# Mutating a minibinder against a Peptidase M15C domain-containing protein

Target, a Peptidase M15C domain-containing protein: MSLNREQAAFLQHVAELIRKAPEYGLLLTAGELYRTPEQQALHIKNGRSKTMNSRHLDRMAVDLNFFEIGPDHSLKLVYDGDGVRRLGAFWESLDPANRWGGNWSSFKDTPHFERGKSPGSPSAVA

Starting binder: SKEERRKVQAQLDEAMEAGDPSAAQRIMRDYVRRQIKGKPPGTYPFQFKDQNGNTISMRVTVEQ

This is the structural model for those sequences.
């Protein structure tokens, strides 16, 4: 599959993720999708990443922000919880290549959703 | 330190006021990463306040 076909598949899965989120009680806003090599180097310098091998550089990762709607209708920013974990599991159910950063073993990155380069080889980058 | 925690909460407040939850999450993760450096394996809770007084909770697992 060409890189552009993989990018298109990734974007379709992001659309499915966005539509699913309300079923788990979440409202989403977008963070970073594409990250330049310069920005990745800055992440390494600041201890946020150990490698230049980030799916953000390929436009095959997105960071999302999660909100719950409170009883007073205000938005509550959340980092983890049952809804977030359900959304991560849903993401990974869409394709064998899909990886959710909340399942990483070292300093979990719950905002991070990506299409990995091969099944079972998750990116260690936020 | 109490001073670092106060500075982090102020930065978080500014990010939320600017409508920048991505920056808010980055600020929280950077602080937590510094706090768990060198800690033994375990699960460590962290809490922050958003601009409405709601608690934002992070639970971080340190593994060997």
């Amino acid at each position: 599959m060409s890189l552009n076909r993989e990018q298109a598949a990734f974007l379709q899965h992001v659309a499915e993720l966005i539509r699913k989120a309300p079923e788990y009680g979440l409202l989403l806003t977008a963070g970073e999708l594409y990250r330049t090599p310069e920005q990745q180097a800055l992440h390494i310098k600041n201890g946020r990443s150990k490698t230049m091998n980030s799916r953000h550089l390929d436009r095959m990762a997105v960071d999302l922000n999660f909100f719950e709607i409170g009883p007073d209708h205000s938005l509550k920013l959340v980092y983890d919880g049952d809804g977030v974990r359900r959304l991560g599991a849903f993401w990974e159910s869409l394709d064998p290549a899909n990886r959710w950063g909340g399942n990483w073993s070292s300093f979990k990155d719950t905002p991070h959703f990506e299409r990995g380069k091969s099944p079972g080889s998750p990116s260690a980058v936020a | 330190s109490k001073e670092e925690r106060r500075k982090v909460q102020a930065q978080l407040d500014e990010a939320m006021e600017a409508g920048d939850p991505s920056a808010a999450q980055r600020i929280m993760r950077d602080y937590v990463r510094r706090q768990i450096k060198g800690k033994p394996p375990g699960t460590y809770p962290f809490q922050f306040k958003d601009q409405n007084g709601n608690t934002i909770s992070m639970r971080v697992t340190v593994e060997q």

All structures and effects on binding were computed rather than measured.

## Trial 1: Pro21→Asn and Arg29→Phe

Pro21→Asn with Arg29→Phe, both in binder helix 2, was predicted to be strongly deleterious relative to the parent, the best design so far. Pro21 had packed against target Asn65 and Phe67, while Arg29 had hydrogen-bonded to target Tyr79 and formed a salt bridge with target Asp109. No reliable complex emerged, and either loss could have been responsible.

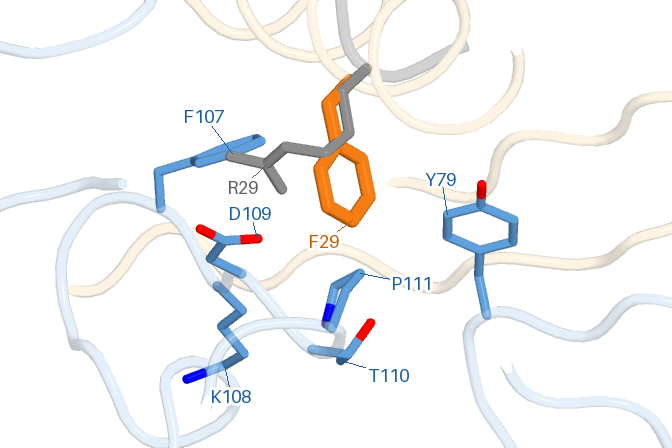
Arg29→Phe near target Tyr79, Phe107 and Asp109, with the old side chain gray, the new one orange and target residues blue. Throughout, dashed lines are the polar contacts of just the one model drawn; the description keeps to bonds found in a majority of the models.

## Trial 2: Gln25→Arg and Asp30→Pro

Predicted affinity decreased with Gln25→Arg and Asp30→Pro. Binder position 25 traded hydrogen bonds to target Leu64 and Asn65 for packing against target Tyr79, position 30 lost its salt bridge to target Arg48, and the binder shifted. Proline, lacking a backbone hydrogen-bond donor, may also have strained helix 2.

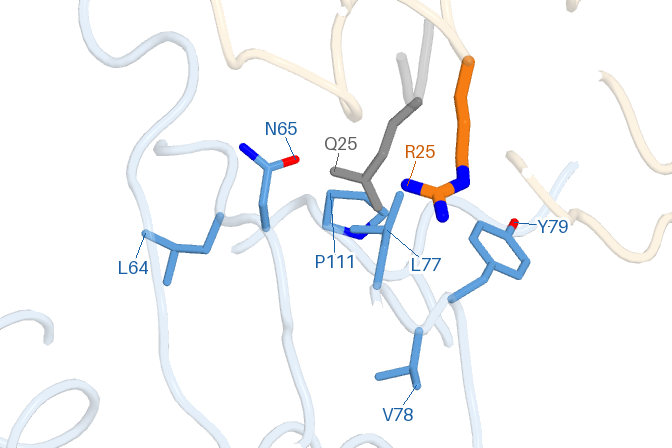
Gln25→Arg beside target Leu64, Asn65 and Tyr79.

## Trial 3: Gln25→Met and Arg29→Gln

Gln25→Met with Arg29→Gln came out ahead in the prediction and became the parent. Met25 exchanged glutamine's hydrogen bonds for contact with target Leu77 and Tyr79, a surface suited to a flexible, nonpolar side chain. Gln29 still engaged target Tyr79 and Phe107, and a hydrogen bond replaced the salt bridge to target Asp109. Binder Asp50 and Asn52 also gained hydrogen bonds to the target backbone. Neither mutation was tested alone.

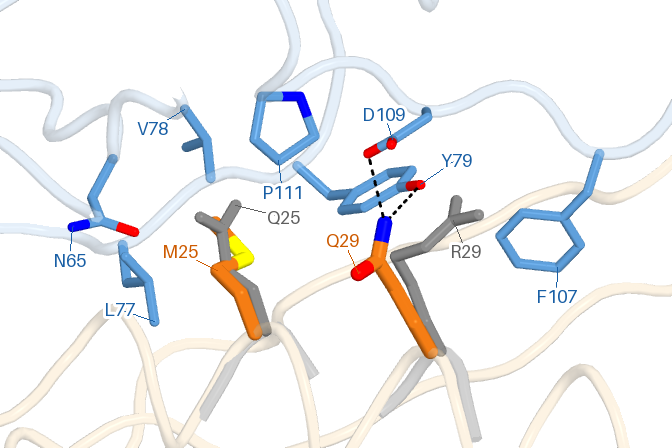
Gln25→Met and Arg29→Gln with target Leu77, Tyr79, Phe107 and Asp109.

## Trial 4: Ser22→Ala and Asn54→Asp

The modelled interaction got weaker with Ser22→Ala and Asn54→Asp. Without serine's hydroxyl, Ala22 hydrogen-bonded to target Asn65 only through its backbone. Asp54, in binder strand 2, still touched target Lys76, but binder Asp50 lost its hydrogen bond to target Leu77. These polar losses may explain the decline.

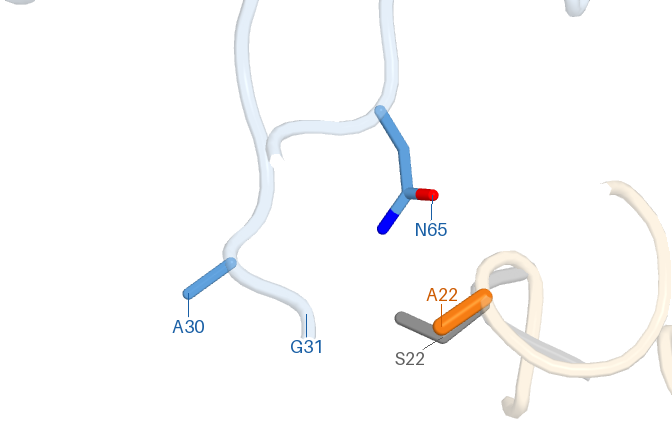
Ser22→Ala near target Ala30, Gly31 and Asn65.

## Trial 5: Arg26→Gln and Ile56→Val

Arg26→Gln with Ile56→Val was predicted to be beneficial, and both were kept. Binder Arg26 had lain against target Arg48; neutral glutamine preserved the contact and probably relieved repulsion between the positive charges. Val56, like isoleucine, rested on target Leu77, and binder Arg59 gained a backbone hydrogen bond to target Asp80, so strand 2 may also have contributed.

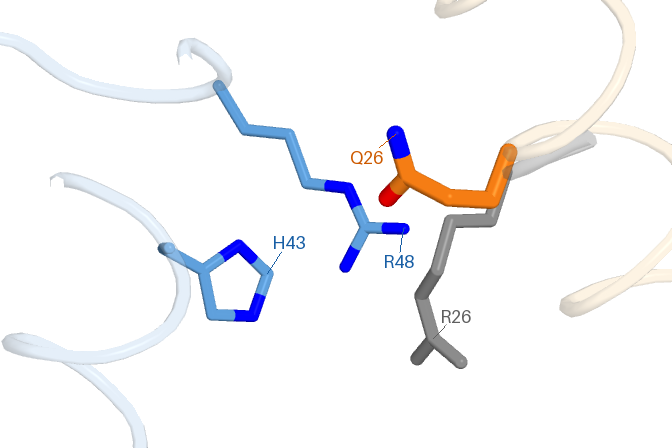
Arg26→Gln beside target His43 and Arg48.

## Trial 6: Gln29→Glu

Predicted affinity decreased sharply with Gln29→Glu. Glutamate kept the contacts with target Tyr79 and Phe107, but put a negative charge beside target Asp109, where glutamine had made a hydrogen bond. Because the two side chains are almost identical in shape, charge was the likely cause.

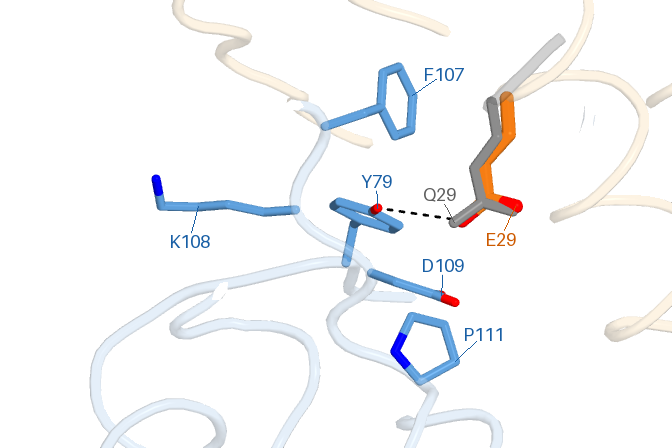
Gln29→Glu with target Tyr79, Phe107 and Asp109.

## Trial 7: Met28→Ile

The Met28→Ile variant was expected to be a much weaker binder. Met28 had only grazed target Leu77; isoleucine made no lasting contact, and binder Asp50 lost its hydrogen bond to that residue. These small changes hardly explain so large an effect, although β-branched isoleucine may fit helix 2 poorly.

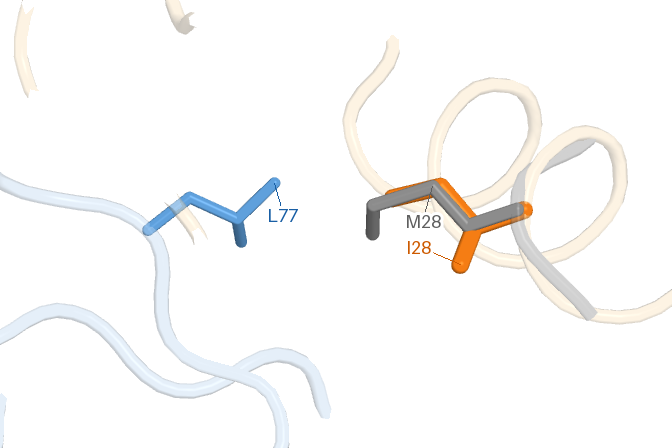
Met28→Ile near target Leu77.

## Trial 8: Gln29→Trp

Gln29→Trp came out far behind in the prediction. Glutamine had fitted among target Tyr79, Phe107 and Asp109, whereas the variant could not be placed reliably. The indole ring was probably too bulky, and unable to reproduce the amide's hydrogen bonding.

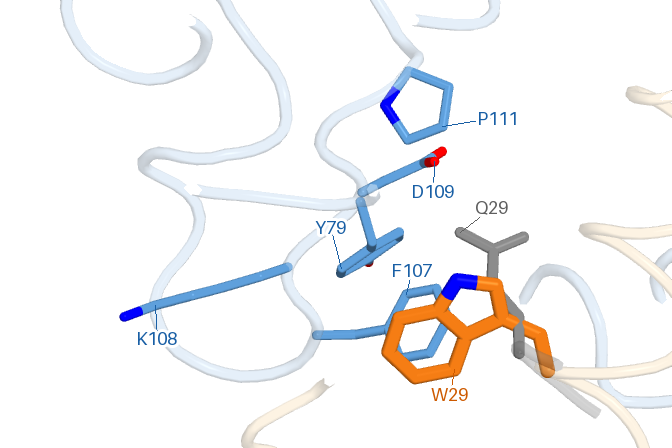
Gln29→Trp beside target Tyr79, Phe107 and Asp109.

## Trial 9: Val32→Ala and Asp50→Ile

Val32→Ala with Asp50→Ile was predicted to be deleterious. The smaller Ala32 still reached target Phe107. Ile50, in binder strand 1, packed against target Leu77 but could not hydrogen-bond to its backbone as aspartate had. Binder Gln29 and Asn52 also lost hydrogen bonds, and the new packing apparently did not compensate.

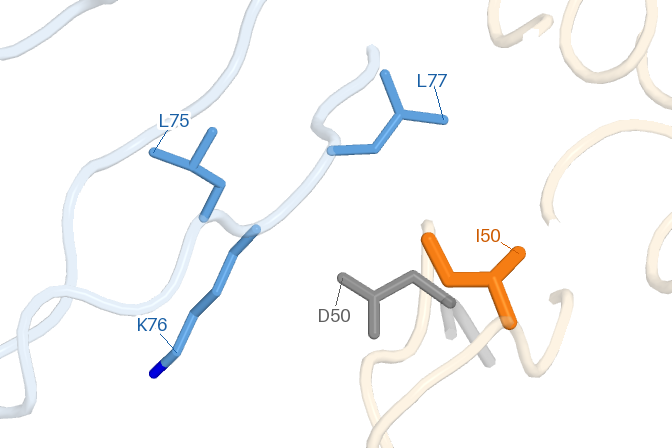
Asp50→Ile alongside target Leu75, Lys76 and Leu77.

## Trial 10: Ala24→Tyr

Predicted affinity increased with Ala24→Tyr, which was carried forward. Alanine had made no stable contact from helix 2, whereas tyrosine reached target Leu77, probably covering more of its nonpolar surface. Binder Met28 and Asp50 also gained packing contacts, and binder Gln51 hydrogen-bonded to the backbone of target Leu75.

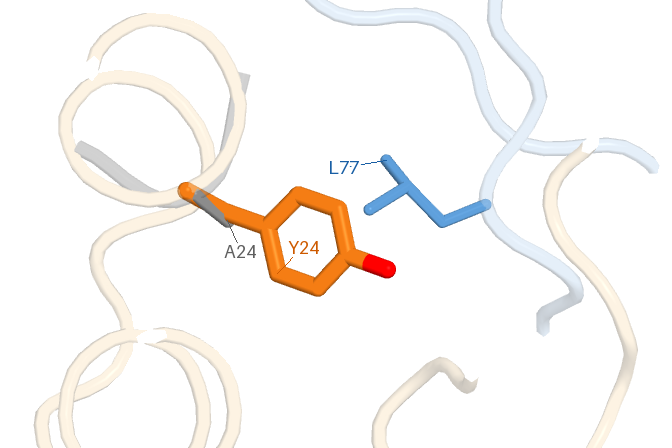
Ala24→Tyr beside target Leu77.

## Trial 11: Pro21→Leu and Arg33→His

The modelled interaction got much weaker with Pro21→Leu and Arg33→His. In the parent, Pro21 lay against target Asn65 and Phe67, and Arg33 against target Arg48 and Phe107. With both sites on helix 2 reshaped, no dependable binding mode was found, leaving the cause unresolved.

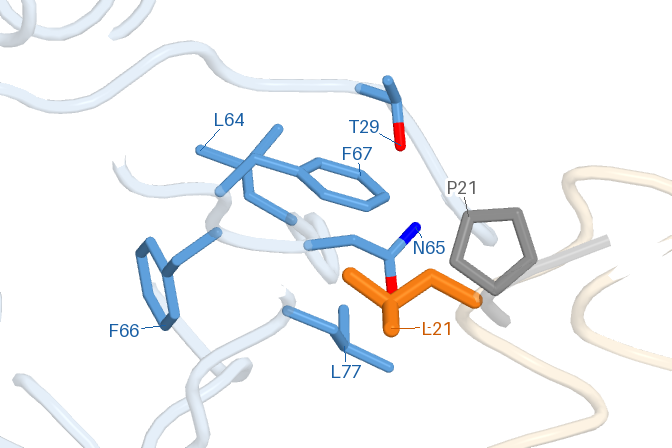
Pro21→Leu, overlaid on the parent's pose, near target Asn65 and Phe67.

## Trial 12: Asn52→Glu

Asn52→Glu, in a binder loop, came out behind in the prediction. Asparagine had hydrogen-bonded to the backbone of target Leu75, whereas glutamate only brushed the target, and binder Gln51 lost its bond too. The loop seemed to prefer a short amide, which can donate as well as accept hydrogen bonds.

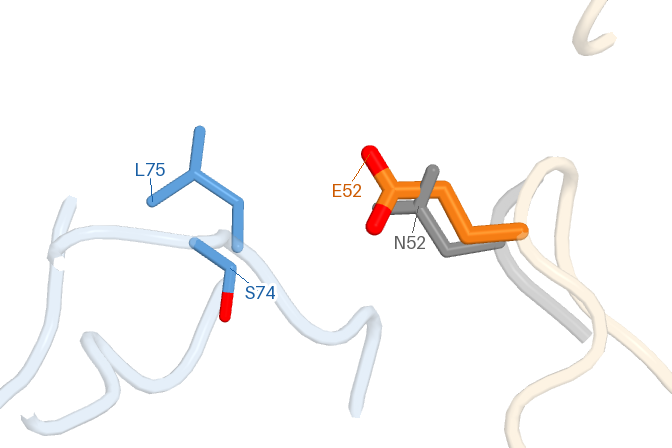
Asn52→Glu near target Ser74 and Leu75.

## Trial 13: Gln29→Ser and Glu63→Lys

Gln29→Ser with Glu63→Lys was predicted to be highly deleterious, and gave no trustworthy complex. Serine was probably too short to link target Tyr79 and Asp109 as glutamine had. Binder Glu63 had only skimmed target Ser105, although an effect of reversing its charge could not be excluded.

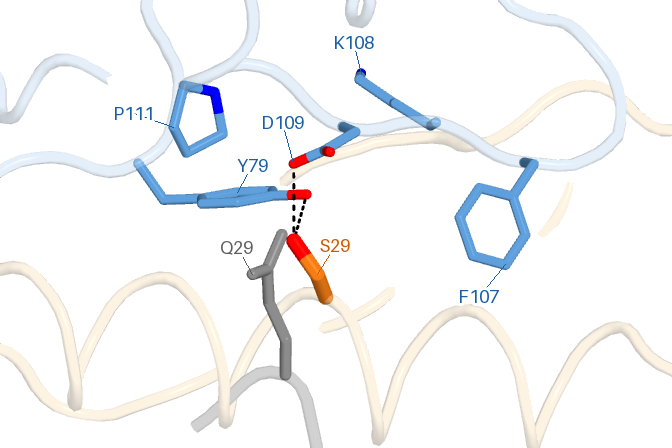
Gln29→Ser with target Tyr79, Phe107 and Asp109.

## Trial 14: Met28→Leu and Gln29→Asp

Predicted affinity decreased steeply with Met28→Leu and Gln29→Asp. Both original residues had packed against target Tyr79, and the variant's placement was uncertain. Aspartate may have repelled target Asp109, as proposed for glutamate, but leucine's share remained unknown.

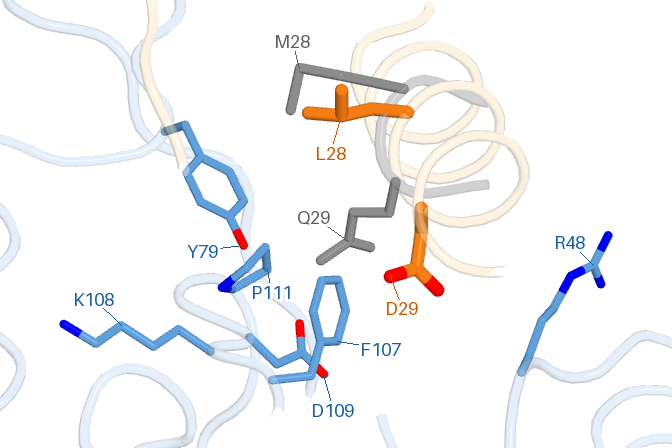
Met28→Leu and Gln29→Asp near target Tyr79, Phe107 and Asp109.

## Trial 15: Gln29→Leu and Arg34→Asn

Gln29→Leu with Arg34→Asn was expected to give a weaker binder. Leu29 preserved the packing against target Tyr79 and Phe107 but made no hydrogen bonds, while binder position 34 had no persistent contact before or after. This suggested that packing supplied only part of glutamine's contribution.

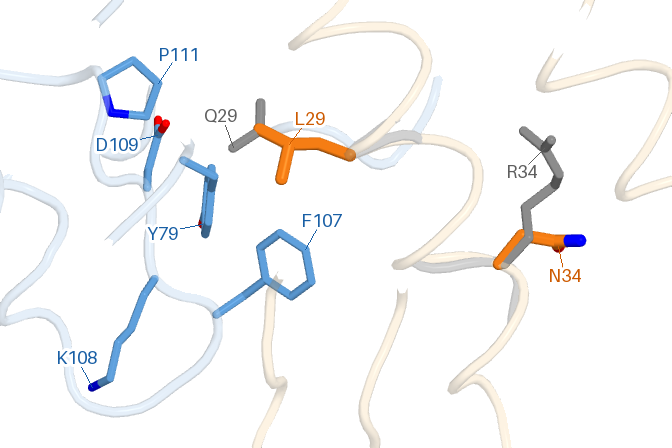
Gln29→Leu and Arg34→Asn with target Tyr79, Phe107 and Asp109.

## Trial 16: Tyr24→Phe and Asp30→Trp

The modelled interaction got weaker with Tyr24→Phe and Asp30→Trp. Phe24 still lay against target Leu77, but Trp30 gave up the salt bridge to target Arg48 for a glancing contact with target Asn46. Binder Gln26 and Arg33 also stopped packing against that arginine, making position 30 the likelier cause.

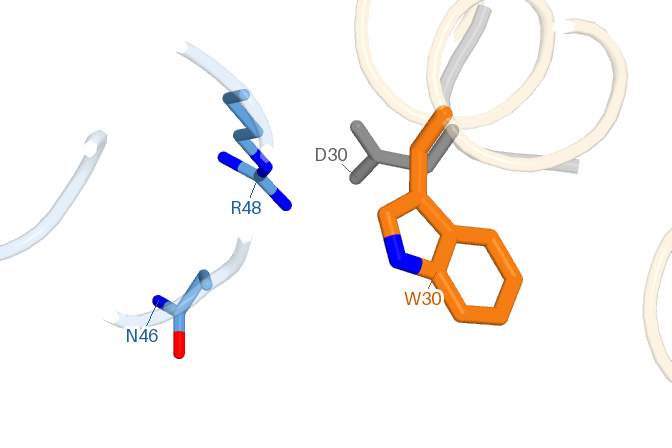
Asp30→Trp beside target Asn46 and Arg48.

## Trial 17: Met16→Ile

Met16→Ile, in binder helix 1, was predicted to be deleterious. Methionine had reached target Phe67 and Leu77, whereas isoleucine held neither, presumably because it is shorter. Binder Asp50 and Gln51 lost contacts as well.

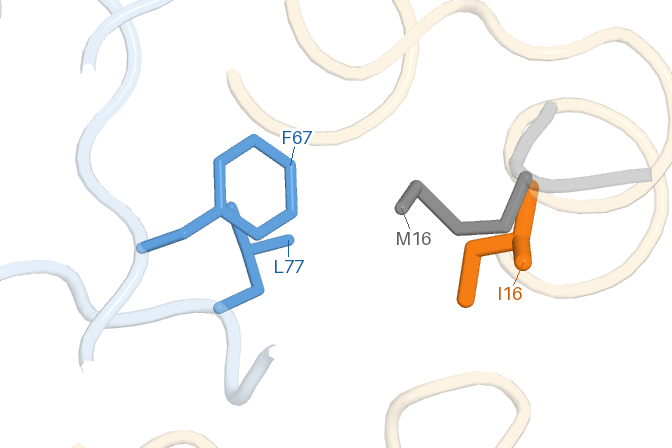
Met16→Ile near target Phe67 and Leu77.

## Trial 18: Met28→Ile and Gln51→Met

Met28→Ile with Gln51→Met came out far behind in the prediction. Ile28 scarcely reached target Tyr79, Met51 lost glutamine's hydrogen bond to target Leu75, and binder Met16 lost its packing. Met28→Ile alone had been very costly in an earlier parent, so it may explain much of this result.

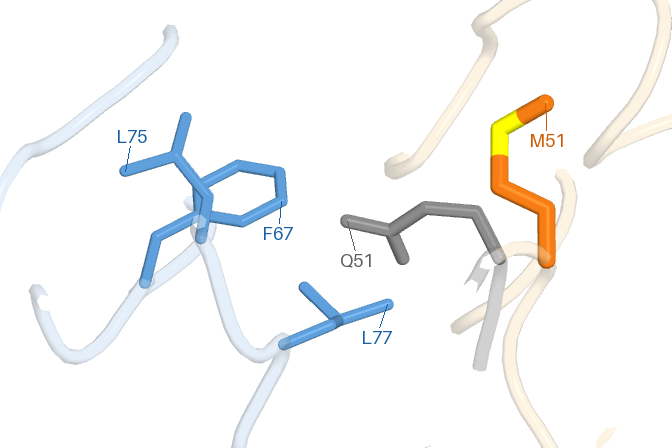
Gln51→Met with target Phe67, Leu75 and Leu77.

## The resulting design

The best design, from trial 10, carried Ala24→Tyr, Gln25→Met, Arg26→Gln, Arg29→Gln and Ile56→Val. It had a confidently modelled interface and was expected to be a much stronger binder than the starting design.

Final binder: SKEERRKVQAQLDEAMEAGDPSAYMQIMQDYVRRQIKGKPPGTYPFQFKDQNGNTVSMRVTVEQ

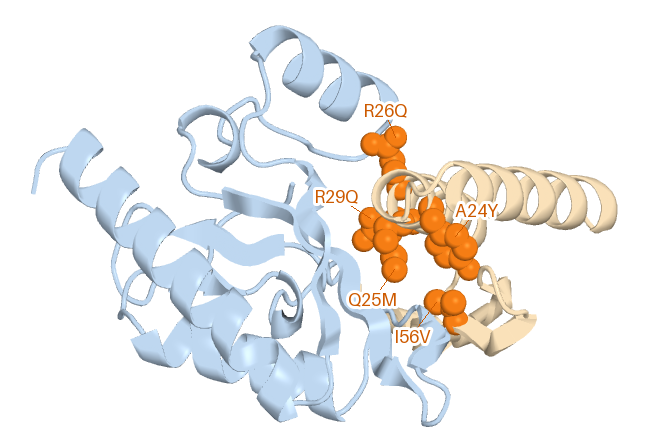
The final complex, with the target pale blue, the binder pale orange and mutated side chains as orange spheres.

## What this target wants from a binder

The predictions favored nonpolar cover for target Phe67, Leu77, Tyr79 and Phe107. The binder supplied it through long, flexible methionines at 16, 25 and 28 and an aromatic ring at 24, supported by Pro21, Val32, Ile36 and strand 2.

Among polar binder residues, they favored glutamine at 29 to link target Tyr79 and Asp109, and a neutral residue at 26 with aspartate at 30 opposite target Arg48. They also favored keeping binder Ser22 for target Asn65, and binder Asp50, Gln51 and Asn52 for the target backbone at Leu75 and Leu77.

They disfavored acidic or bulky aromatic residues at binder position 29, isoleucine at 16 or 28, and glutamate at 52. Replacing binder Pro21, Ser22, Asp30, Asp50 or Gln51 also accompanied lower predicted affinity, but that evidence, like the evidence for positions 25 and 26, came only from paired mutations.